Redesigning a minibinder for a DUF3841 protein

The target is a DUF3841 domain-containing protein from a Lentisphaerota bacterium.

Target sequence: MKGQTEPTNSWDWMELLREHPEKASECPCWGEFSPVEWMMILEMHPQFADKCPWEEFDGYSWSTLLRSQPQFADKCNWDELDGAYWWWLLDKQPQFADRCAWEKLSGHDWALVLNFMPEAVKHCRWETLSAQDWSELLRMHPQFADKCQCWDEFTEYDWEWLKEFQEQLVDKYRRISDE

Starting minibinder: MFKWLIKKLVKLAFKLIGVSGEISEEVLEKIYDLAKKAAEEAENDEEIDELVDEVVEILKENGLVKSPYQVKRAKKLFSRIFRALKKSYQKKKQ

Predicted starting complex, target first:
């Protein structure tokens, strides 16, 4: 029933504060904002950071906030970031590569990271990648095929997934793996 | 008023999933409608899971998720988003 001029919940207040930060003193729910709401507020208005319960942030909120507000890195619980959050963060803020938990990246995550940060390949431990990881990685980056030592573990699905984009790798390596 | 926020969260989820194609406005609207139901109507986690399954099926039907990693990530991310929306929206009713 209330219009946009009368916020009635924390979401309404978050939306209002994004456009009208001067109304901060009128906000009754600073203690009720969820991490997602805090992320949305601080994305535009980092001056409200002193009110933020950083211990409640998770990898989704951290990766998204640090994309636009990298100065909050000192507050970040880096253990909350998994592989999906790392490529998302590094796409915008590559300086955080020095903090990256590279072992958390799936083959899909590696395929995405190597599109914009090819030098990250030096952090890839080839032996830790599963057959599924390899099918995802080689589908986008066939030049790493000679690093794969688990062709005999590829399922029919892994071969078909790779074949869609890299038929020449399937022709070459499926024959070798049968030998 | 939920719409711009939900669309922003959904677009972020698509990027984190690594979807296989371009997202049409039609697909975005369908997912928005499911997110709105999760925020406003879902009473328990089982209803959330059903709405998430509908999202995943929409993504599959539109060729946006194909690999098992994409499917697993979509389920995880949309489950997280829908639970957060439900908790925040319905909390004010108390």
């Amino acid at each position: 029933m209330k219009g946009q001029t009368e916020p009635t919940n924390s979401w309404d207040w978050m939306e209002l504060l994004r456009e009208h930060p001067e109304k901060a003193s009128e906000c009754p729910c600073w203690g009720e904002f969820s991490p997602v709401e805090w992320m949305m507020i601080l994305e535009m208005h980092p001056q409200f950071a002193d009110k933020c319960p950083w211990e409640e942030f998770d990898g989704y909120s951290w990766s998204t906030l640090l994309r636009s507000q990298p100065q909050f890195a000192d507050k970040c619980n880096w253990d909350e970031l998994d592989g999906a959050y790392w490529w998302w963060l590094l796409d915008k803020q590559p300086q955080f590569a020095d903090r990256c938990a590279w072992e958390k990246l799936s083959g899909h995550d590696w395929a995405l990271v190597l599109n914009f940060m090819p030098e990250a390949v030096k952090h890839c431990r080839w032996e830790t990648l599963s057959a599924q990881d390899w099918s995802e990685l080689l589908r986008m980056h066939p030049q790493f095929a000679d690093k794969c030592q688990c062709w005999d573990e590829f399922t029919e699905y892994d071969w078909e997934w790779l074949k869609e984009f890299q038929e020449q790798l399937v022709d070459k390596y499926r024959r070798i793996s049968d030998e | 008023m939920f719409k711009w926020l939900i669309k922003k969260l959904v677009k972020l989820a698509f990027k984190l999933i690594g979807v296989s194609g371009e997202i049409s406005e039609e697909v975005l609207e369908k997912i928005y409608d499911l997110a709105k139901k999760a925020a406003e109507e879902a009473e328990n986690d089982e209803e959330i899971d059903e709405l998430v399954d509908e999202v995943v099926e929409i993504l599959k039907e539109n060729g946006l998720v194909k690999s098992p990693y994409q499917v697993k990530r979509a389920k995880k991310l949309f489950s997280r988003i829908f639970r957060a929306l439900k908790k925040s929206y319905q909390k004010k009713k108390q």

Structures and outcomes here are computed rather than measured, with the effect of each change inferred from how a structure prediction model rates the interface.

What does p.Pro68His + p.Arg73Ser + p.Lys76Tyr do to the starting binder? It is expected to hurt badly. In the binder's fourth helix, Pro68 rests against target Tyr157, while Arg73 and Lys76 form salt bridges with target Asp109 and Asp82. The variant cannot be placed reliably on the target. Removing positive charges that face acidic residues is a plausible cause, although the proline's share cannot be separated out. The starting design remains the parent sequence, the best so far and the basis for the next trial.

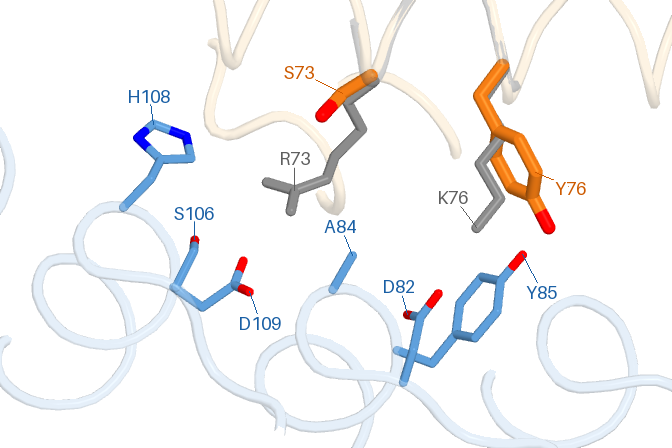
The substitutions p.Arg73Ser + p.Lys76Tyr are overlaid on the parent's pose near target Asp82 and Asp109, with old side chains gray, new ones orange and target residues blue. Dashes in these pictures mark polar contacts in a single prediction; only those that persist from model to model count as bonds in the text.

How about p.Met1Ala + p.Gly18Gln + p.Gln70Leu? This trial is also expected to hurt a great deal. The original residues only graze the target, Met1 at Glu15, Gly18 at His108 and Leu112, and Gln70 at His108. Such light contacts do not explain why the variant's position becomes uncertain.

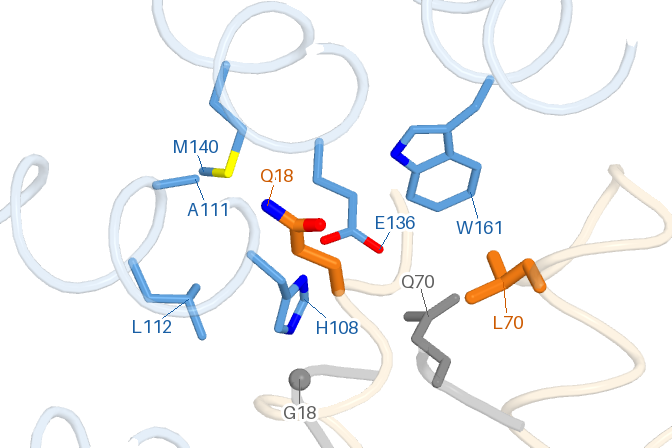
The binder's p.Gly18Gln + p.Gln70Leu are shown near target His108 and Leu112.

What happens with p.Lys15Arg, in the first helix? The substitution is expected to hurt. Binder Lys15 lies against target Trp88, and with arginine the model finds no convincing arrangement of the complex. Both side chains are positive, so shape may matter here.

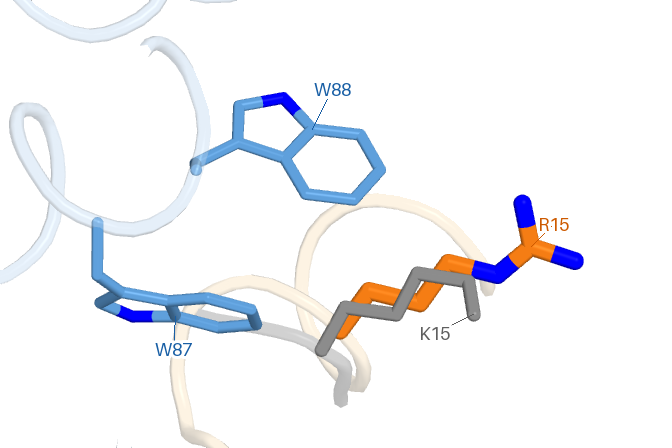
The substitution p.Lys15Arg sits beside target Trp87 and Trp88.

How does p.Trp4Phe + p.Gly18Glu + p.Ser88Thr fare? Together they are expected to hurt. Binder Trp4 hydrogen-bonds to target Glu15, which a phenylalanine side chain cannot do. The trial also puts a charge in the Gly18 loop and a branched side chain where Ser88 meets target Trp11. With no dependable structure for the variant, any of these could be responsible.

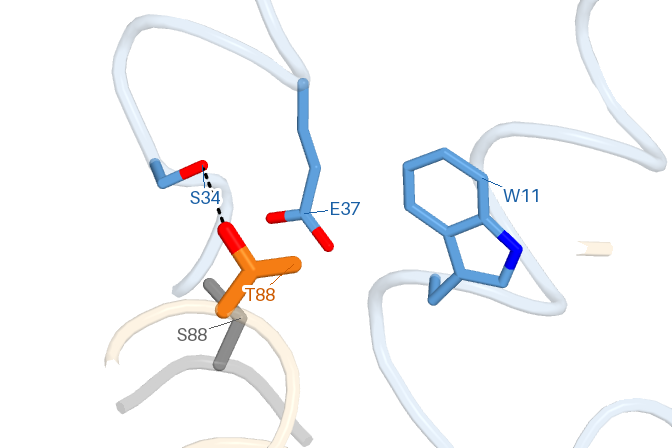
The substitution p.Ser88Thr is drawn with target Trp11, Ser34 and Glu37.

And p.Lys15Met? It is expected to hurt severely. Methionine offers target Trp88 a flexible chain without lysine's charge, and the binder no longer docks convincingly. Taken with the arginine result, this suggests that the site prefers lysine's combination of a slim chain and a compact charged tip.

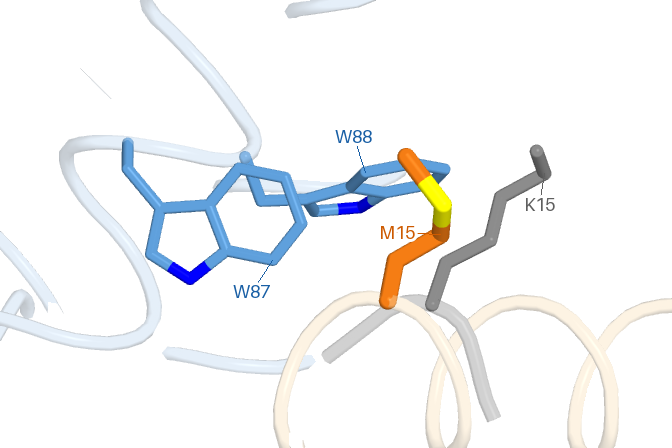
Target Trp87 and Trp88 appear next to p.Lys15Met.

What comes of p.Lys92Arg, near the binder's C terminus? It is expected to make little difference. Lys92 touches target Thr8 and Asn9, and arginine keeps only Asn9. A backbone hydrogen bond from binder Ile17 to target His108 also disappears, at no evident cost. The parent sequence is still the starting design.

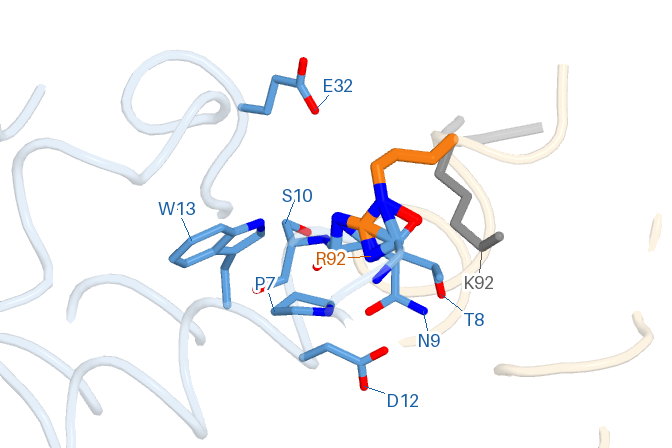
The substitution p.Lys92Arg is shown near target Thr8 and Asn9.

What about p.Ala84Glu + p.Ser88Lys + p.Lys92Ile, along one face of the fourth helix? This combination is expected to help greatly. Binder Ala84 has no consistent partner, whereas Glu84 hydrogen-bonds to target Ser34 and the backbone of Val36. Lys88 retains serine's contact with target Trp11 and reaches further, forming a salt bridge with Glu37 and hydrogen bonds to Ser10 and the backbone of Glu32. Ile92 keeps target Asn9 and trades Thr8 for Trp11, a natural partner for a hydrophobic side chain.

Elsewhere, the backbone of binder Leu16 gains a hydrogen bond to target Trp87, and binder Leu85 leaves Trp11. The new polar network and packing probably account for the gain, though no single substitution can be credited. All three enter the parent sequence.

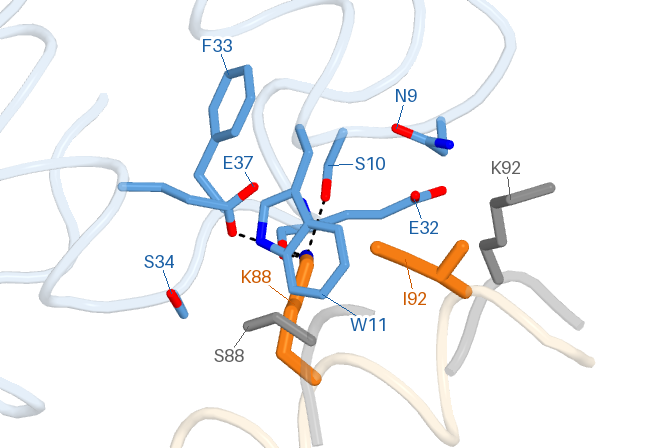
The binder's p.Ser88Lys + p.Lys92Ile are drawn with target Asn9, Ser10, Trp11, Glu32 and Glu37.

How does this parent respond to p.Lys15Phe + p.Lys76Arg + p.Lys88Gly? The set is expected to hurt a lot. Phe15 still lies against target Trp88, and Arg76 preserves the salt bridge to target Asp82. Gly88, however, loses all of lysine's polar contacts and merely brushes target Trp11. That is the most visible loss, but position 15 has already proved sensitive and may contribute.

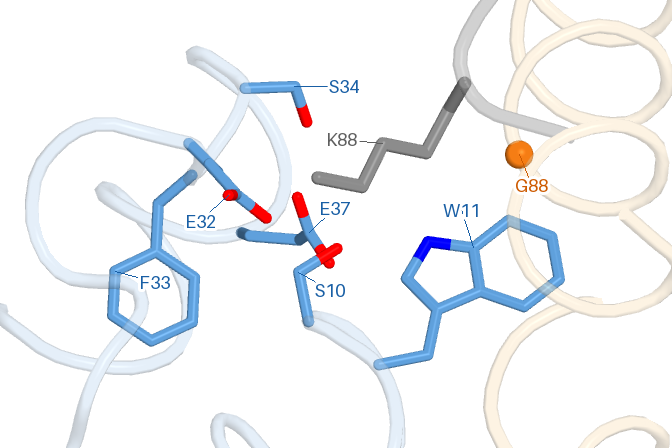
The substitution p.Lys88Gly is shown with target Ser10, Trp11, Glu32 and Glu37.

What is the effect of p.Arg73Tyr? It is expected to hurt. Tyrosine keeps the contact with target Ala84, adds His108, and hydrogen-bonds to Ser106 and Asp109, but gives up the salt bridge to Asp109. Other contacts rearrange, with binder Leu9 and Leu12 parting from target Tyr60 and Thr64. Extra neutral contacts seem a poor exchange for a charge pair here.

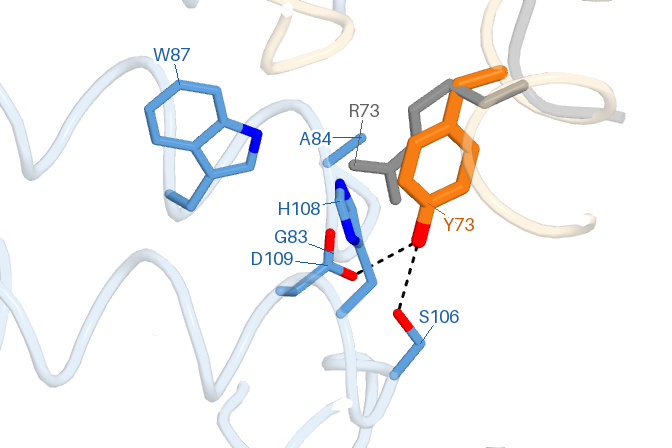
Target Ala84, Ser106, His108 and Asp109 are drawn around p.Arg73Tyr.

Where does p.Leu12Phe + p.Arg80Tyr + p.Ile92Val lead? These substitutions are expected to hurt heavily. In the parent, Arg80 pairs with target Asp58, leans on Tyr60 and hydrogen-bonds to Ser61. The variant removes that charge, adds bulk where Leu12 meets target Thr64, and shortens the side chain beside target Asn9 and Trp11. Its placement is too uncertain to show which matters most.

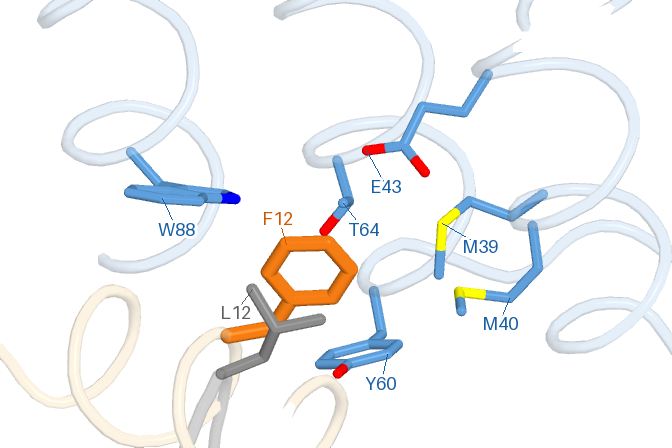
The substitution p.Leu12Phe appears near target Met40, Tyr60, Thr64 and Trp88.

What follows from p.Ala13Val + p.Tyr69Ala + p.Lys88Ser? The trial is expected to hurt substantially. Alanine removes the Tyr69 ring that lies across target Ser106, His108 and Glu136, and serine cannot reproduce the salt bridge from Lys88 to target Glu37. Valine enlarges a residue just within reach of target Tyr60. No trustworthy complex emerges, so these remain possible causes.

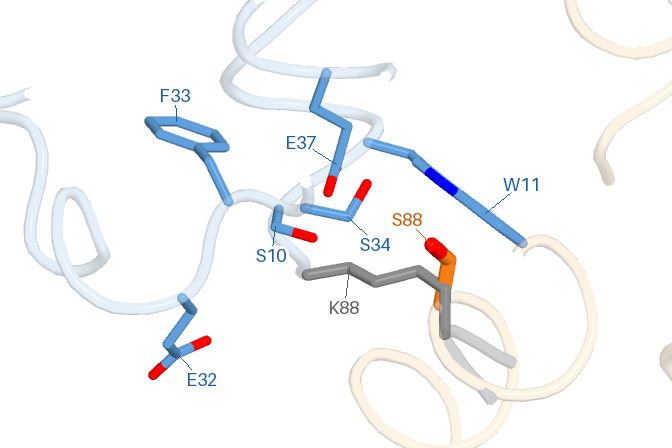
The substitution p.Lys88Ser is overlaid on the parent's pose beside target Ser10, Trp11 and Glu37.

How does p.Leu9Met + p.Glu84Met + p.Tyr89Arg compare with the parent? It is expected to hurt sharply. Met9 and Met84 both still touch target Val36, but the former loses Tyr60 and the latter loses the hydrogen bonds to Ser34 and Val36. Arg89 gives up tyrosine's packing against target Trp11, and the whole binder shifts. The damage may therefore be spread over several sites.

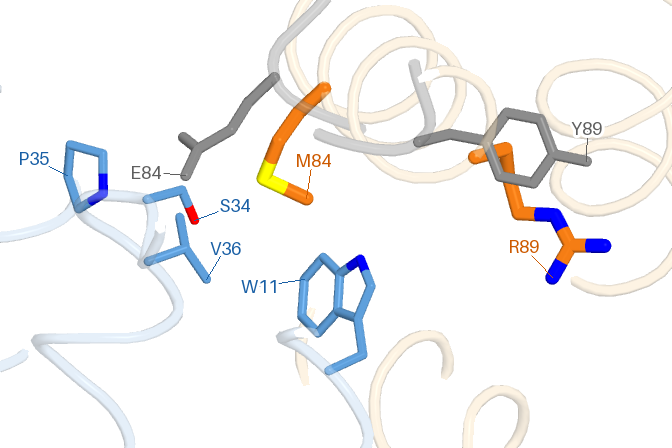
The binder's p.Glu84Met + p.Tyr89Arg are shown with target Trp11, Ser34 and Val36.

What does p.Lys15Arg do in the current parent sequence? This time it is expected to hurt badly. Arginine maintains contact with target Trp88 but brings its positive charge close to target Arg67, which suggests repulsion. Target Tyr60 also loses a backbone hydrogen bond with binder Leu9 and its packing with Ile81. Repulsion cannot be the whole story at this position, since neutral methionine also fares poorly.

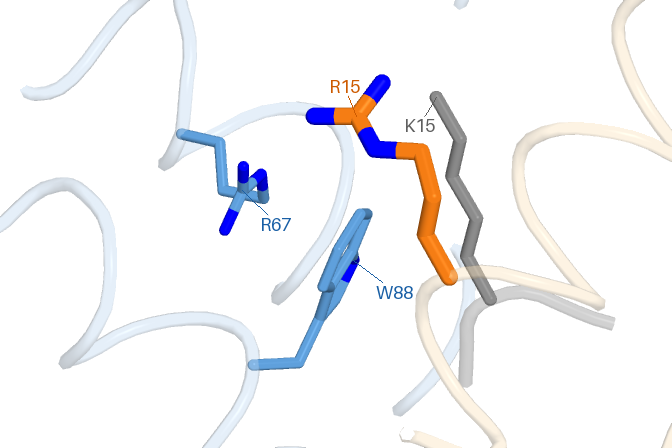
The substitution p.Lys15Arg is drawn with target Arg67 and Trp88.

What about p.Gly18Arg, in the loop after the first helix? The change is expected to hurt greatly. Arginine packs against target Leu112, which glycine only skims. However, binder Leu5 loses target Met40, and the backbone hydrogen bonds from Leu9 and Leu16 to target Tyr60 and Trp87 disappear. Glycine may permit a turn that seats the helix properly.

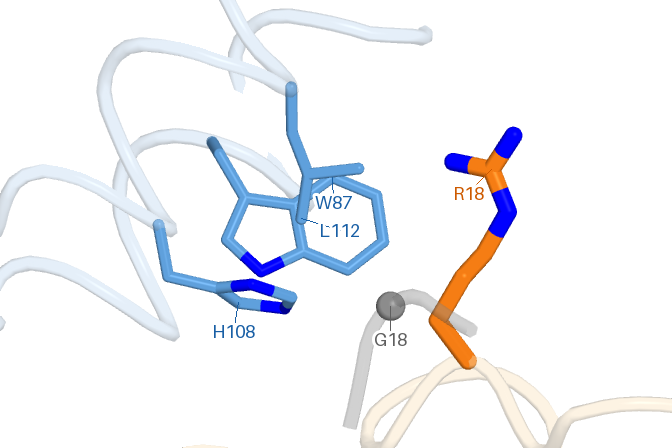
Target Trp87, His108 and Leu112 are shown around p.Gly18Arg.

How does p.Phe2Pro play out at the binder's N terminus? It is expected to help. Proline keeps phenylalanine's contact with target Trp11 and adds Glu15. Nearby, binder Trp4 gains target Met40, and Leu5 exchanges target Met14 for Val36. Proline often suits the start of a helix, and its compact ring may let these neighbors settle more closely. The substitution is kept.

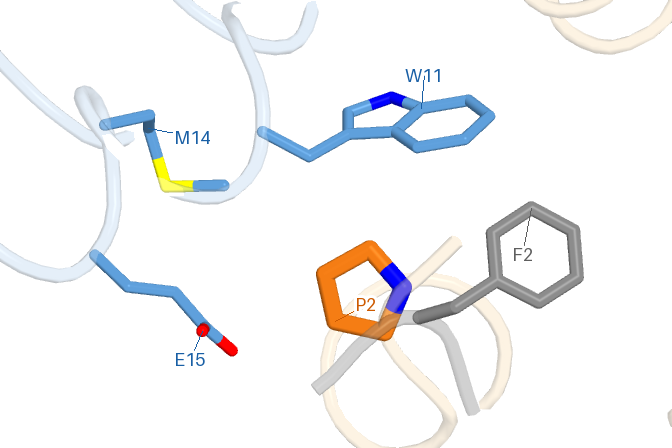
The substitution p.Phe2Pro sits near target Trp11, Met14 and Glu15.

The best design overall carries p.Phe2Pro + p.Ala84Glu + p.Ser88Lys + p.Lys92Ile. Its interface is modelled with confidence and is predicted to be far better than the starting one.

Final sequence: MPKWLIKKLVKLAFKLIGVSGEISEEVLEKIYDLAKKAAEEAENDEEIDELVDEVVEILKENGLVKSPYQVKRAKKLFSRIFRELKKKYQKIKQ

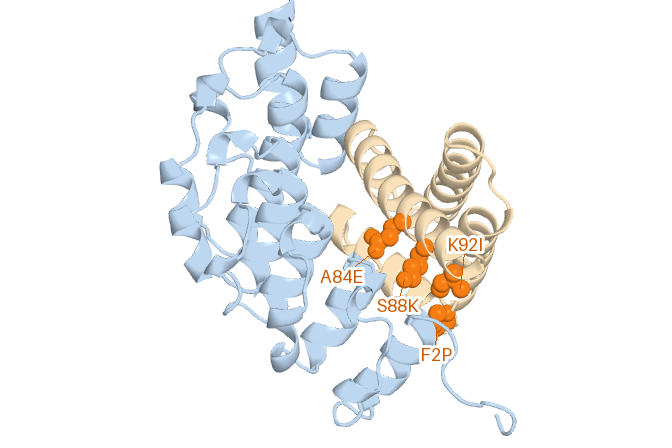
The final complex has the target in pale blue and the binder in pale orange, with side chains that differ from the start as orange spheres.

For this target, the predictions favor a first helix that lays hydrophobic Trp4, Leu5, Leu9 and Leu16 across target Val36, Met40, Tyr60, Tyr85 and Trp88. They also favor positive side chains opposite the target's acids: binder Lys8 with Glu43, Lys66 with Glu164, Arg73 with Asp109, Lys76 with Asp82, Arg80 with Asp58 and Lys88 with Glu37. The preferred binder has a hydrogen-bond acceptor at position 84 facing target Ser34, an aromatic ring at 69 against target His108, and Pro2, Tyr89 and Ile92 around target Trp11. Many of these preferences rest on modelled contacts or grouped substitutions. The clearest things to avoid, each predicted from single substitutions, are replacing binder Lys15 with arginine or methionine, Gly18 with arginine, and Arg73 with tyrosine.